The target is an HTH iclR-type domain-containing protein from Pseudomonadota: MSEQSIFTRLLFTLAGHSRTGLRLKPIADGIGESPSTTLRNLQRLAEDGLVERSPFDQDNWRLSPRIVQIALAHQAEVAREERQLDDFKNRYSRSPN

The starting design is an 89-residue minibinder: SNLRPEERREYLRRLRALIAQIANAPDEGEKEAAKAEFRALARESGILSDGDVDVVYDVIDIAQFEGNSPEETTKAGFGMLSLLDELNQ

In silico complex, binder last:
Amino acid sequence: MSEQSIFTRLLFTLAGHSRTGLRLKPIADGIGESPSTTLRNLQRLAEDGLVERSPFDQDNWRLSPRIVQIALAHQAEVAREERQLDDFKNRYSRSPN
Amino acid sequence: SNLRPEERREYLRRLRALIAQIANAPDEGEKEAAKAEFRALARESGILSDGDVDVVYDVIDIAQFEGNSPEETTKAGFGMLSLLDELNQ
Repeated sequence: MSEQSIFTRLLFTLAGHSRTGLRLKPIADGIGESPSTTLRNLQRLAEDGLVERSPFDQDNWRLSPRIVQIALAHQAEVAREERQLDDFKNRYSRSPN
Repeated sequence: SNLRPEERREYLRRLRALIAQIANAPDEGEKEAAKAEFRALARESGILSDGDVDVVYDVIDIAQFEGNSPEETTKAGFGMLSLLDELNQ
């Protein structure tokens, strides 16, 4: 079994706290890491646009609503690739619809 | 996980169907029931950890709070499932 990555554990811990977020210590406790390690990883995720300081309390961290946009963009890419593959299959496999 | 490609595709199809059920649930009871089924299937397949499942739920919740349609919410859930599946391989 794969060990769950620290990034996944951070996303898991922040899930359900999307509006106000959590302070650093509860996050660190939730992922089982030191506050310094937790902060470094939160900052890396923030650079990628996946987490942010809460606009309601800048000591808190939350999942960025941009995560929905990222998920939608990825699904659009997956769907485009599936259409391209289906077009290829129909052209060469002679499958009836 | 050690799923054959065909098995993985079938589990992912079922997981996507449950995402659509969650996003289209008419009330909180049906939403929670569909979520429970999604988590059970994720555990059975080994495709997503419990933490991954909670991320999918939060993407759906955020999408709904931000005013996305059920169709858009479903697509967001599909996208997050695909991202997590890819990251876990």

Binder helix 3 lies against target Leu11, Phe12, Ala15, Gly16 and the loop residue Ser18, and extends to Pro65, Ile67 and Val68. Binder helix 4 follows the target helix bearing Ile67, Ala71, Leu72, His74 and Gln75. All structures, and all effects of mutations on binding, are computed rather than measured.

## Variant 1

The mutations p.Val55Leu + p.Phe65Glu alter helix 3, where Val55 rests on target Leu11 and Phe65 grazes target Arg19. The pair is predicted to help binding, and this variant becomes the working design. Leu55 reaches target Phe12 and Ala15, while binder Asp54 gains contact with Ala15 and binder Asp58 with Ser18. Glu65 still only grazes Arg19. The longer leucine may fill the hydrophobic patch better, although neither mutation is tested alone.

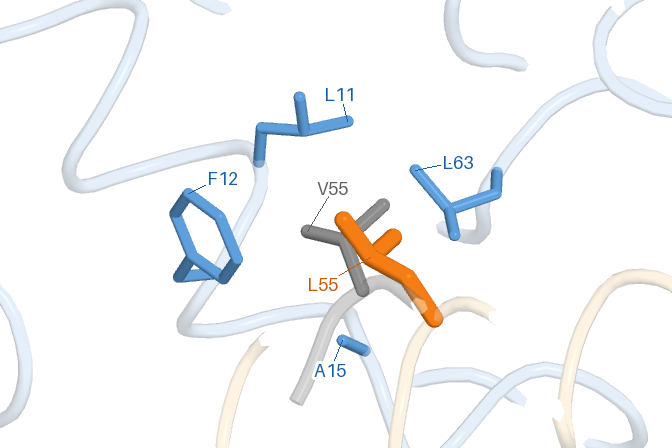
The p.Val55Leu site with target Leu11, Phe12 and Ala15, showing the old side chain in gray, the new in orange and target residues in blue. Here and below, any dashes link polar atoms that lie close in one sampled model; some don't hold up in repeat predictions, and the text doesn't count them.

## Variant 2

In helix 3, p.Asp58Val replaces an aspartate that contacts target Ala15, Ser18 and Leu63 and hydrogen-bonds to Ser18 and the Gly16 backbone. This binder is predicted to fall far short of the working design. It cannot be placed reliably on the target. Lost hydrogen bonds could contribute, as could a β-branched side chain that suits helices and tight spaces poorly.

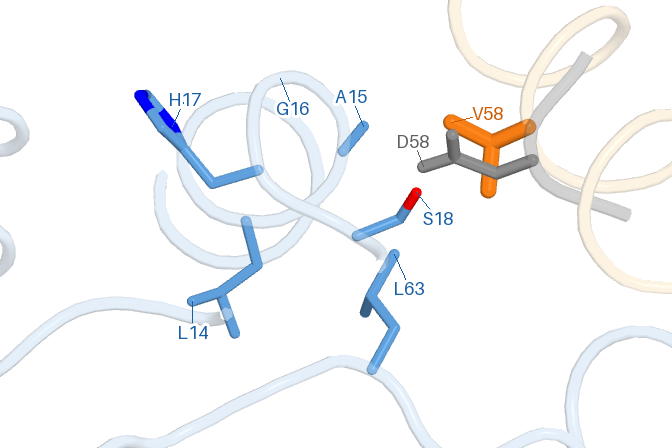
The p.Asp58Val site with target Ala15, Gly16, Ser18 and Leu63.

## Variant 3

In helix 4, p.Phe78Arg + p.Leu83Phe changes residues lying against target Gln75 and His74, respectively. With both, the binder is expected to bind far less tightly. No dependable complex emerges. Arginine may pack less well than the ring it replaces, or phenylalanine may crowd His74.

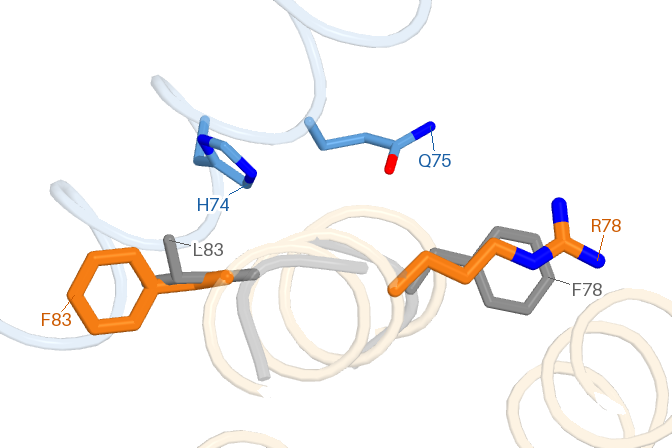
The p.Phe78Arg + p.Leu83Phe sites with target His74 and Gln75.

## Variant 4

The pair p.Asp58Phe + p.Glu65Ser replaces the aspartate bonded to target Gly16 and Ser18 and the glutamate near target Arg19. In the prediction, it hurts binding severely. The binding mode is unresolved. An aromatic ring at binder position 58 plausibly lacks room so near the target backbone, though the serine may also contribute.

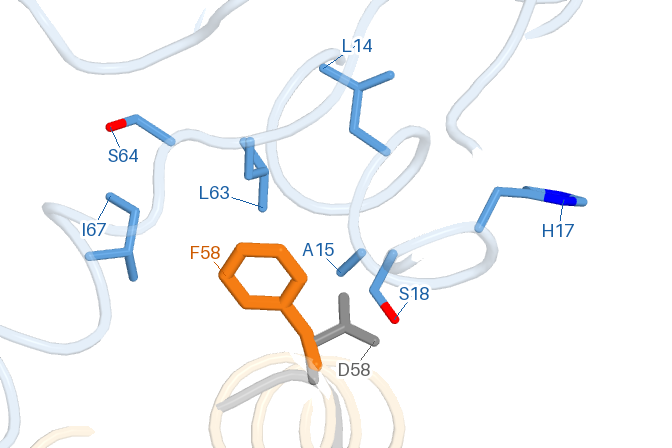
The p.Asp58Phe site with target Ala15, Ser18, Leu63 and Ile67.

## Variant 5

The mutations p.Leu55Met + p.Leu83Thr affect both interface helices: Leu55 meets target Phe12 and Ala15, and Leu83 meets target His74. The modelled binder underperforms the working design by a wide margin. Its contacts cannot be assigned. Flexible methionine may cost more to hold in place, while small, polar threonine may cover His74 poorly.

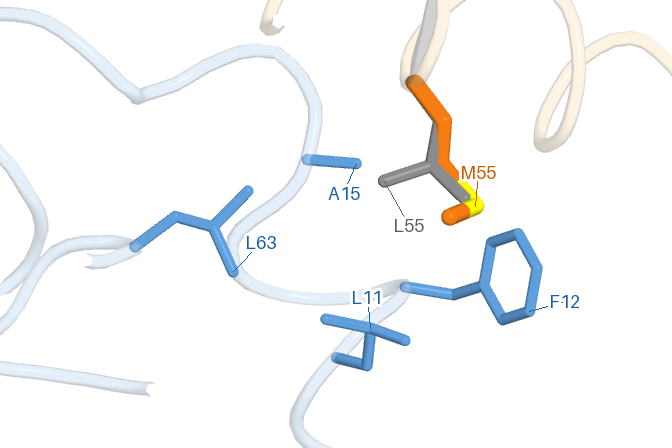
The p.Leu55Met site, overlaid on the earlier design's pose, with target Leu11, Phe12 and Ala15.

## Variant 6

In p.Ala63Val + p.Leu83Ala, the helix 3 residue against target Val68 grows and the helix 4 residue against target His74 shrinks. The binder is predicted to hold the target much less tightly. No trustworthy arrangement is found. Crowding at Val68 and a gap beside His74 are both possible causes.

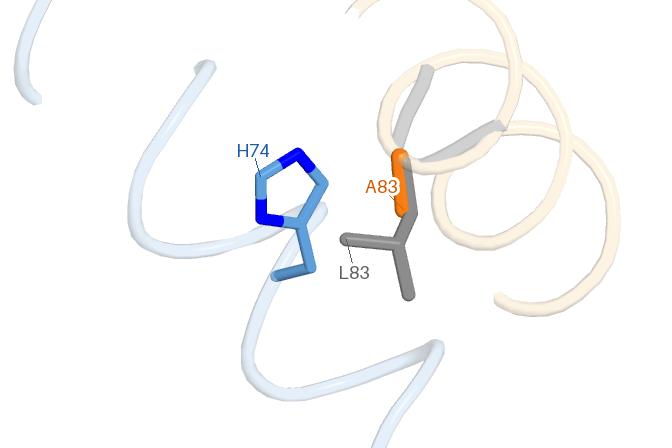
The p.Leu83Ala site, overlaid on the earlier design's pose, with target His74.

## Variant 7

In helix 4, p.Gly79Ala + p.Ser82Asp alters light contacts: Gly79 skims target Ala71, His74 and Gln75, and Ser82 skims target His74, Gln75 and Val78. The computed effect on binding is strongly harmful. The complex is poorly defined. Glycine may let the helices approach more closely than a methyl group allows, or the added charge may be unfavorable.

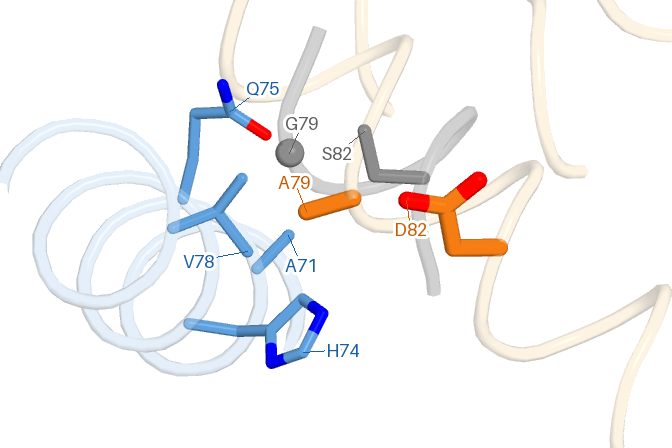
The p.Gly79Ala + p.Ser82Asp sites with target Ala71, His74, Gln75 and Val78.

## Variant 8

The mutation p.Asn68Leu changes a binder loop residue that has no persistent contact with the target. This binder is predicted to outbind the working design and replaces it. Leu68 brushes target Val68 and Leu72. It may extend the hydrophobic edge of the interface, though such light contact is an incomplete explanation.

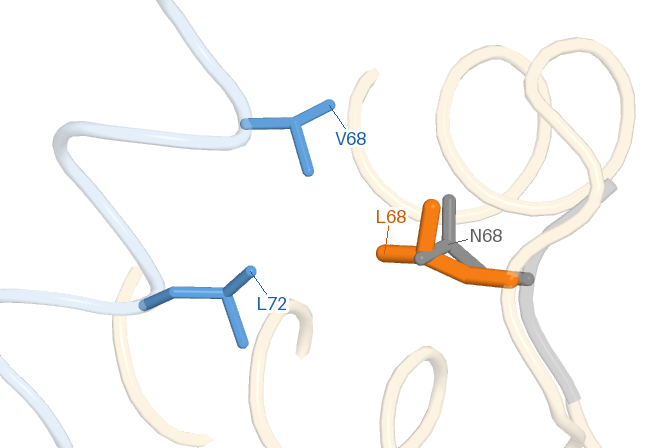
The p.Asn68Leu site with target Val68 and Leu72.

## Variant 9

In helix 3, p.Asp61Asn + p.Ile62Leu replaces an aspartate that grazes target Ser18 and an isoleucine seated against target Ser18, Pro65 and Val68. The binder is expected to bind about as tightly, and the working design stays unchanged. Asn61 remains marginal, while Leu62 keeps Ser18 and Pro65 but loses Val68. These conservative changes seem to preserve enough of the packing.

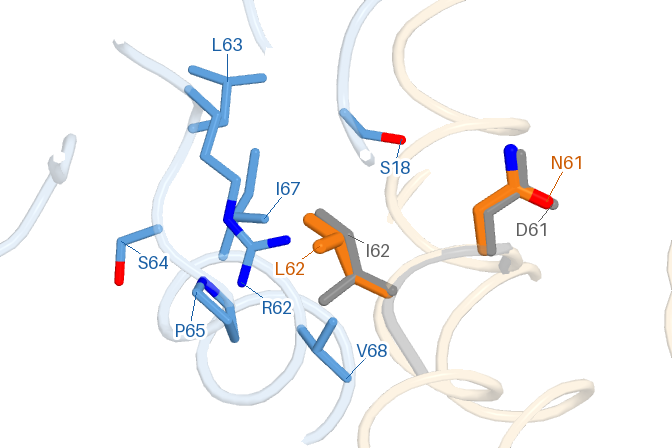
The p.Asp61Asn + p.Ile62Leu sites with target Ser18, Pro65 and Val68.

## Variant 10

The pair p.Leu55Val + p.Asp61Ser shortens Leu55, which now spans target Leu11, Phe12 and Ala15, and Asp61, at the fringe of target Ser18. It is predicted to hurt binding. Val55 retains only Leu11, and Ser61 makes no lasting contact. Binder Asp54 also loses target Ala15 and Gly16, and binder Asp58 loses its hydrogen bond to Ser18. This roughly mirrors variant 1, suggesting that leucine's reach helps seat helix 3.

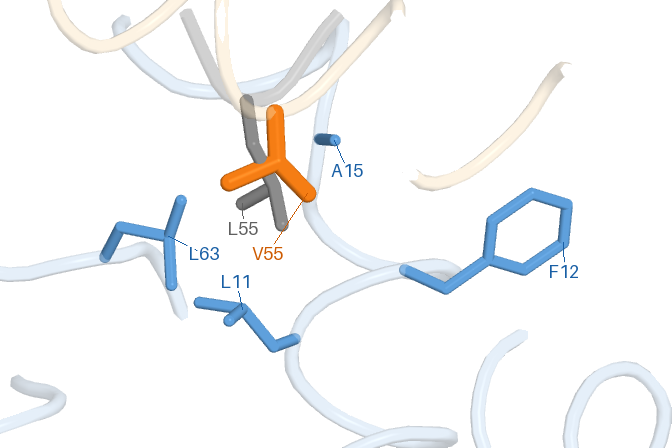
The p.Leu55Val site with target Leu11, Phe12 and Ala15.

## Variant 11

The mutation p.Glu65Gln neutralizes a helix 3 glutamate that, in the current working design, forms a salt bridge with target Arg62. The modelled binder underperforms the working design. Gln65 has no stable partner, and the hydrogen bond from binder Asp58 to target Ser18 disappears. Because glutamine is close to glutamate in size, the missing charge is the likely cause.

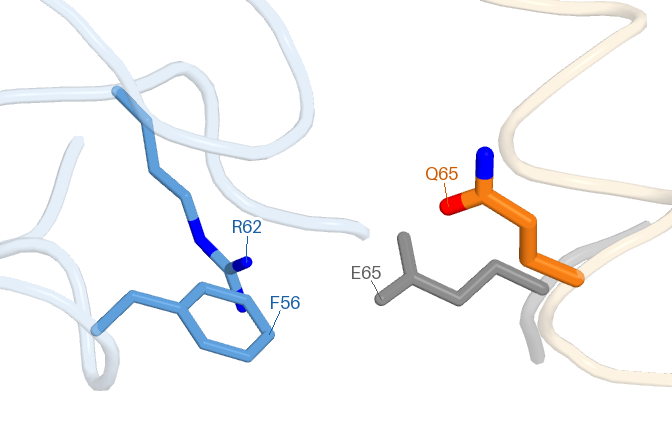
The p.Glu65Gln site with target Phe56 and Arg62.

## Variant 12

In helix 3, p.Asp52Glu + p.Asp58Ala lengthens a residue that just reaches target Phe12 and trims the one that contacts target Ala15 and Leu63 and hydrogen-bonds to Gly16 and Ser18. The binder is predicted to bind more tightly and becomes the working design. Glu52 now lies against Phe12, and Ala58 contacts only Ala15. The aspartate's hydrogen bonds thus appear dispensable here. The gain may come from glutamate's extra methylene, from exchanging a partly buried charge for a small, helix-favoring residue, or from both.

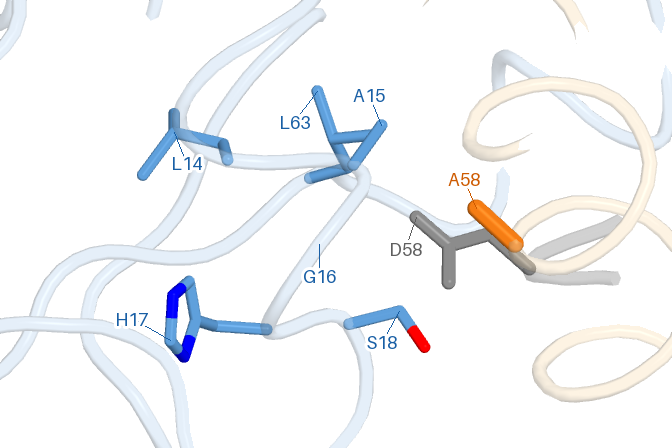
The p.Asp58Ala site with target Ala15, Gly16, Ser18 and Leu63.

## Variant 13

The mutation p.Ala58Ser adds a hydroxyl to the side chain facing target Ala15. The calculation indicates that it hurts binding. Ser58 keeps that contact and adds a hydrogen bond to the Ala15 backbone. The bond may not repay the cost of stripping water from the hydroxyl, and serine favors helices less than alanine does.

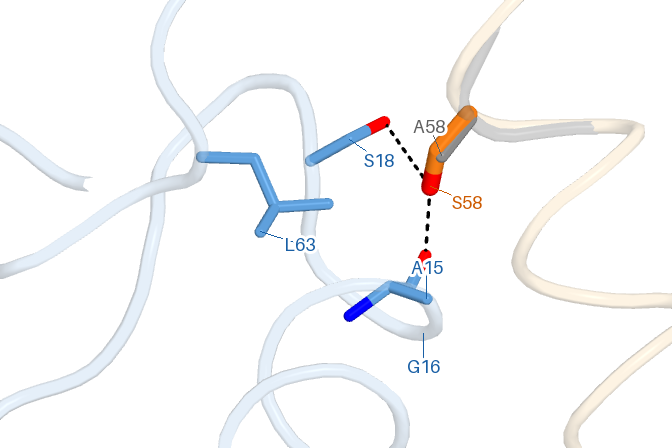
The p.Ala58Ser site with target Ala15, Gly16 and Ser18.

## Variant 14

In helix 4, p.Gly79Phe puts a ring where glycine lightly touches target Ala71, His74 and Gln75. This binder trails far behind the working design in predicted binding. It has no well-defined position on the target. Together with variant 7, this suggests that there is little room for a side chain between these helices.

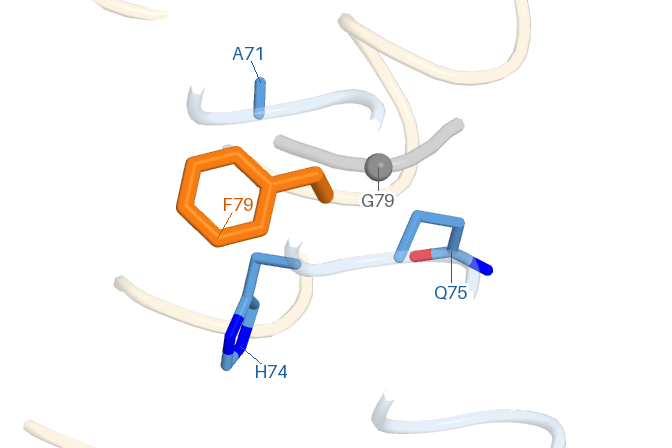
The p.Gly79Phe site with target Ala71, His74 and Gln75.

## Variant 15

The pair p.Ile62Phe + p.Glu66Ile alters helix 3, where Ile62 meets target Ser18, Pro65 and Val68, and Glu66 also rests on Pro65. The binder is expected to bind about as tightly, and neither mutation is kept. Phe62 loses Val68 but adds target Arg62, Leu63, Ser64 and Ile67, while Ile66 only brushes Pro65 and Val68. Binder Ala58 and Met80 lose target Ala15 and Ile67, respectively, so losses elsewhere may offset the ring's wider reach.

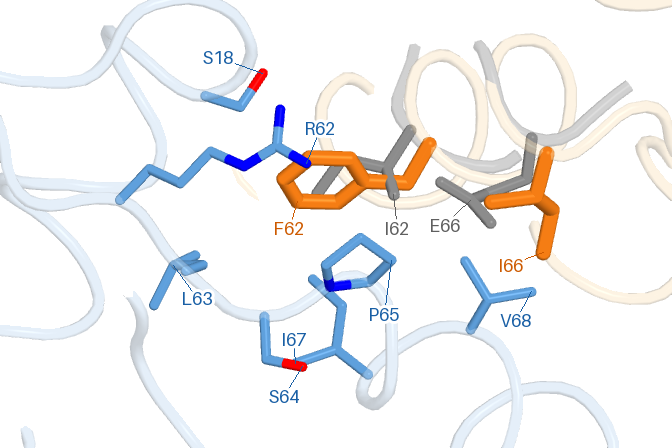
The p.Ile62Phe + p.Glu66Ile sites with target Ser18, Arg62, Pro65, Ile67 and Val68.

## Variant 16

In helix 3, p.Asp54Phe replaces an aspartate lying against target Ala15 and Gly16. The mutation is predicted to weaken binding. Phe54 touches the same residues, so the contacts do not explain the loss.

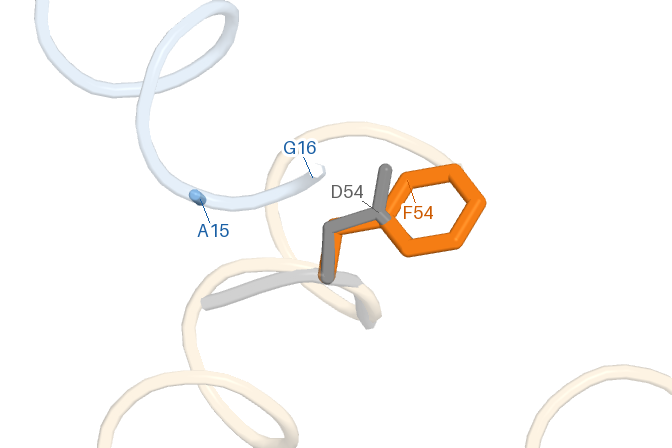
The p.Asp54Phe site with target Ala15 and Gly16.

## Final design

The best design is variant 12, which carries p.Asp52Glu + p.Val55Leu + p.Asp58Ala + p.Phe65Glu + p.Asn68Leu. Its interface is modelled with confidence, and its predicted binding is far better than that of the starting design.

Its sequence is: SNLRPEERREYLRRLRALIAQIANAPDEGEKEAAKAEFRALARESGILSDGEVDLVYAVIDIAQEEGLSPEETTKAGFGMLSLLDELNQ

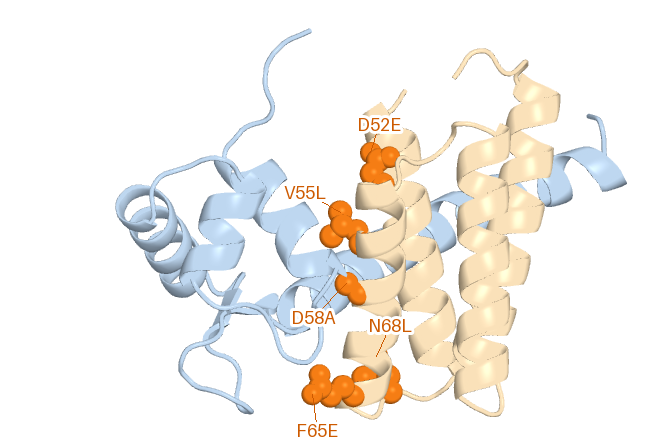
The final complex, with the target in pale blue, the binder in pale orange and side chains that differ from the start as orange spheres.

## What the target wants from a binder

On binder helix 3, the predictions favor leucine at position 55 to cover target Leu11, Phe12 and Ala15, and a negative charge at 65 to pair with target Arg62. They also favor a small alanine at 58 against target Ala15, together with glutamate at 52 beside Phe12. Binder Val59, Ile62 and Ala63 supply hydrophobic contact around target Pro65, Ile67 and Val68, and position 62 accepts leucine or phenylalanine in the pairs tested.

In the binder loop, leucine is preferred to asparagine at 68. On helix 4, the predictions support keeping Gly79, Phe78 against target Gln75 and Leu83 against target His74, although the latter two are changed only in pairs. Binder Ala76 and Met80 add hydrophobic contacts and Glu86 hydrogen-bonds to His74, but none of these is varied.

The predictions disfavor valine, serine and probably aromatic bulk at binder position 58, phenylalanine at 54 or 79, loss of the charge at 65, and probably a shorter side chain at 55. Fit appears to matter more on this surface than an added hydrogen bond or a larger side chain.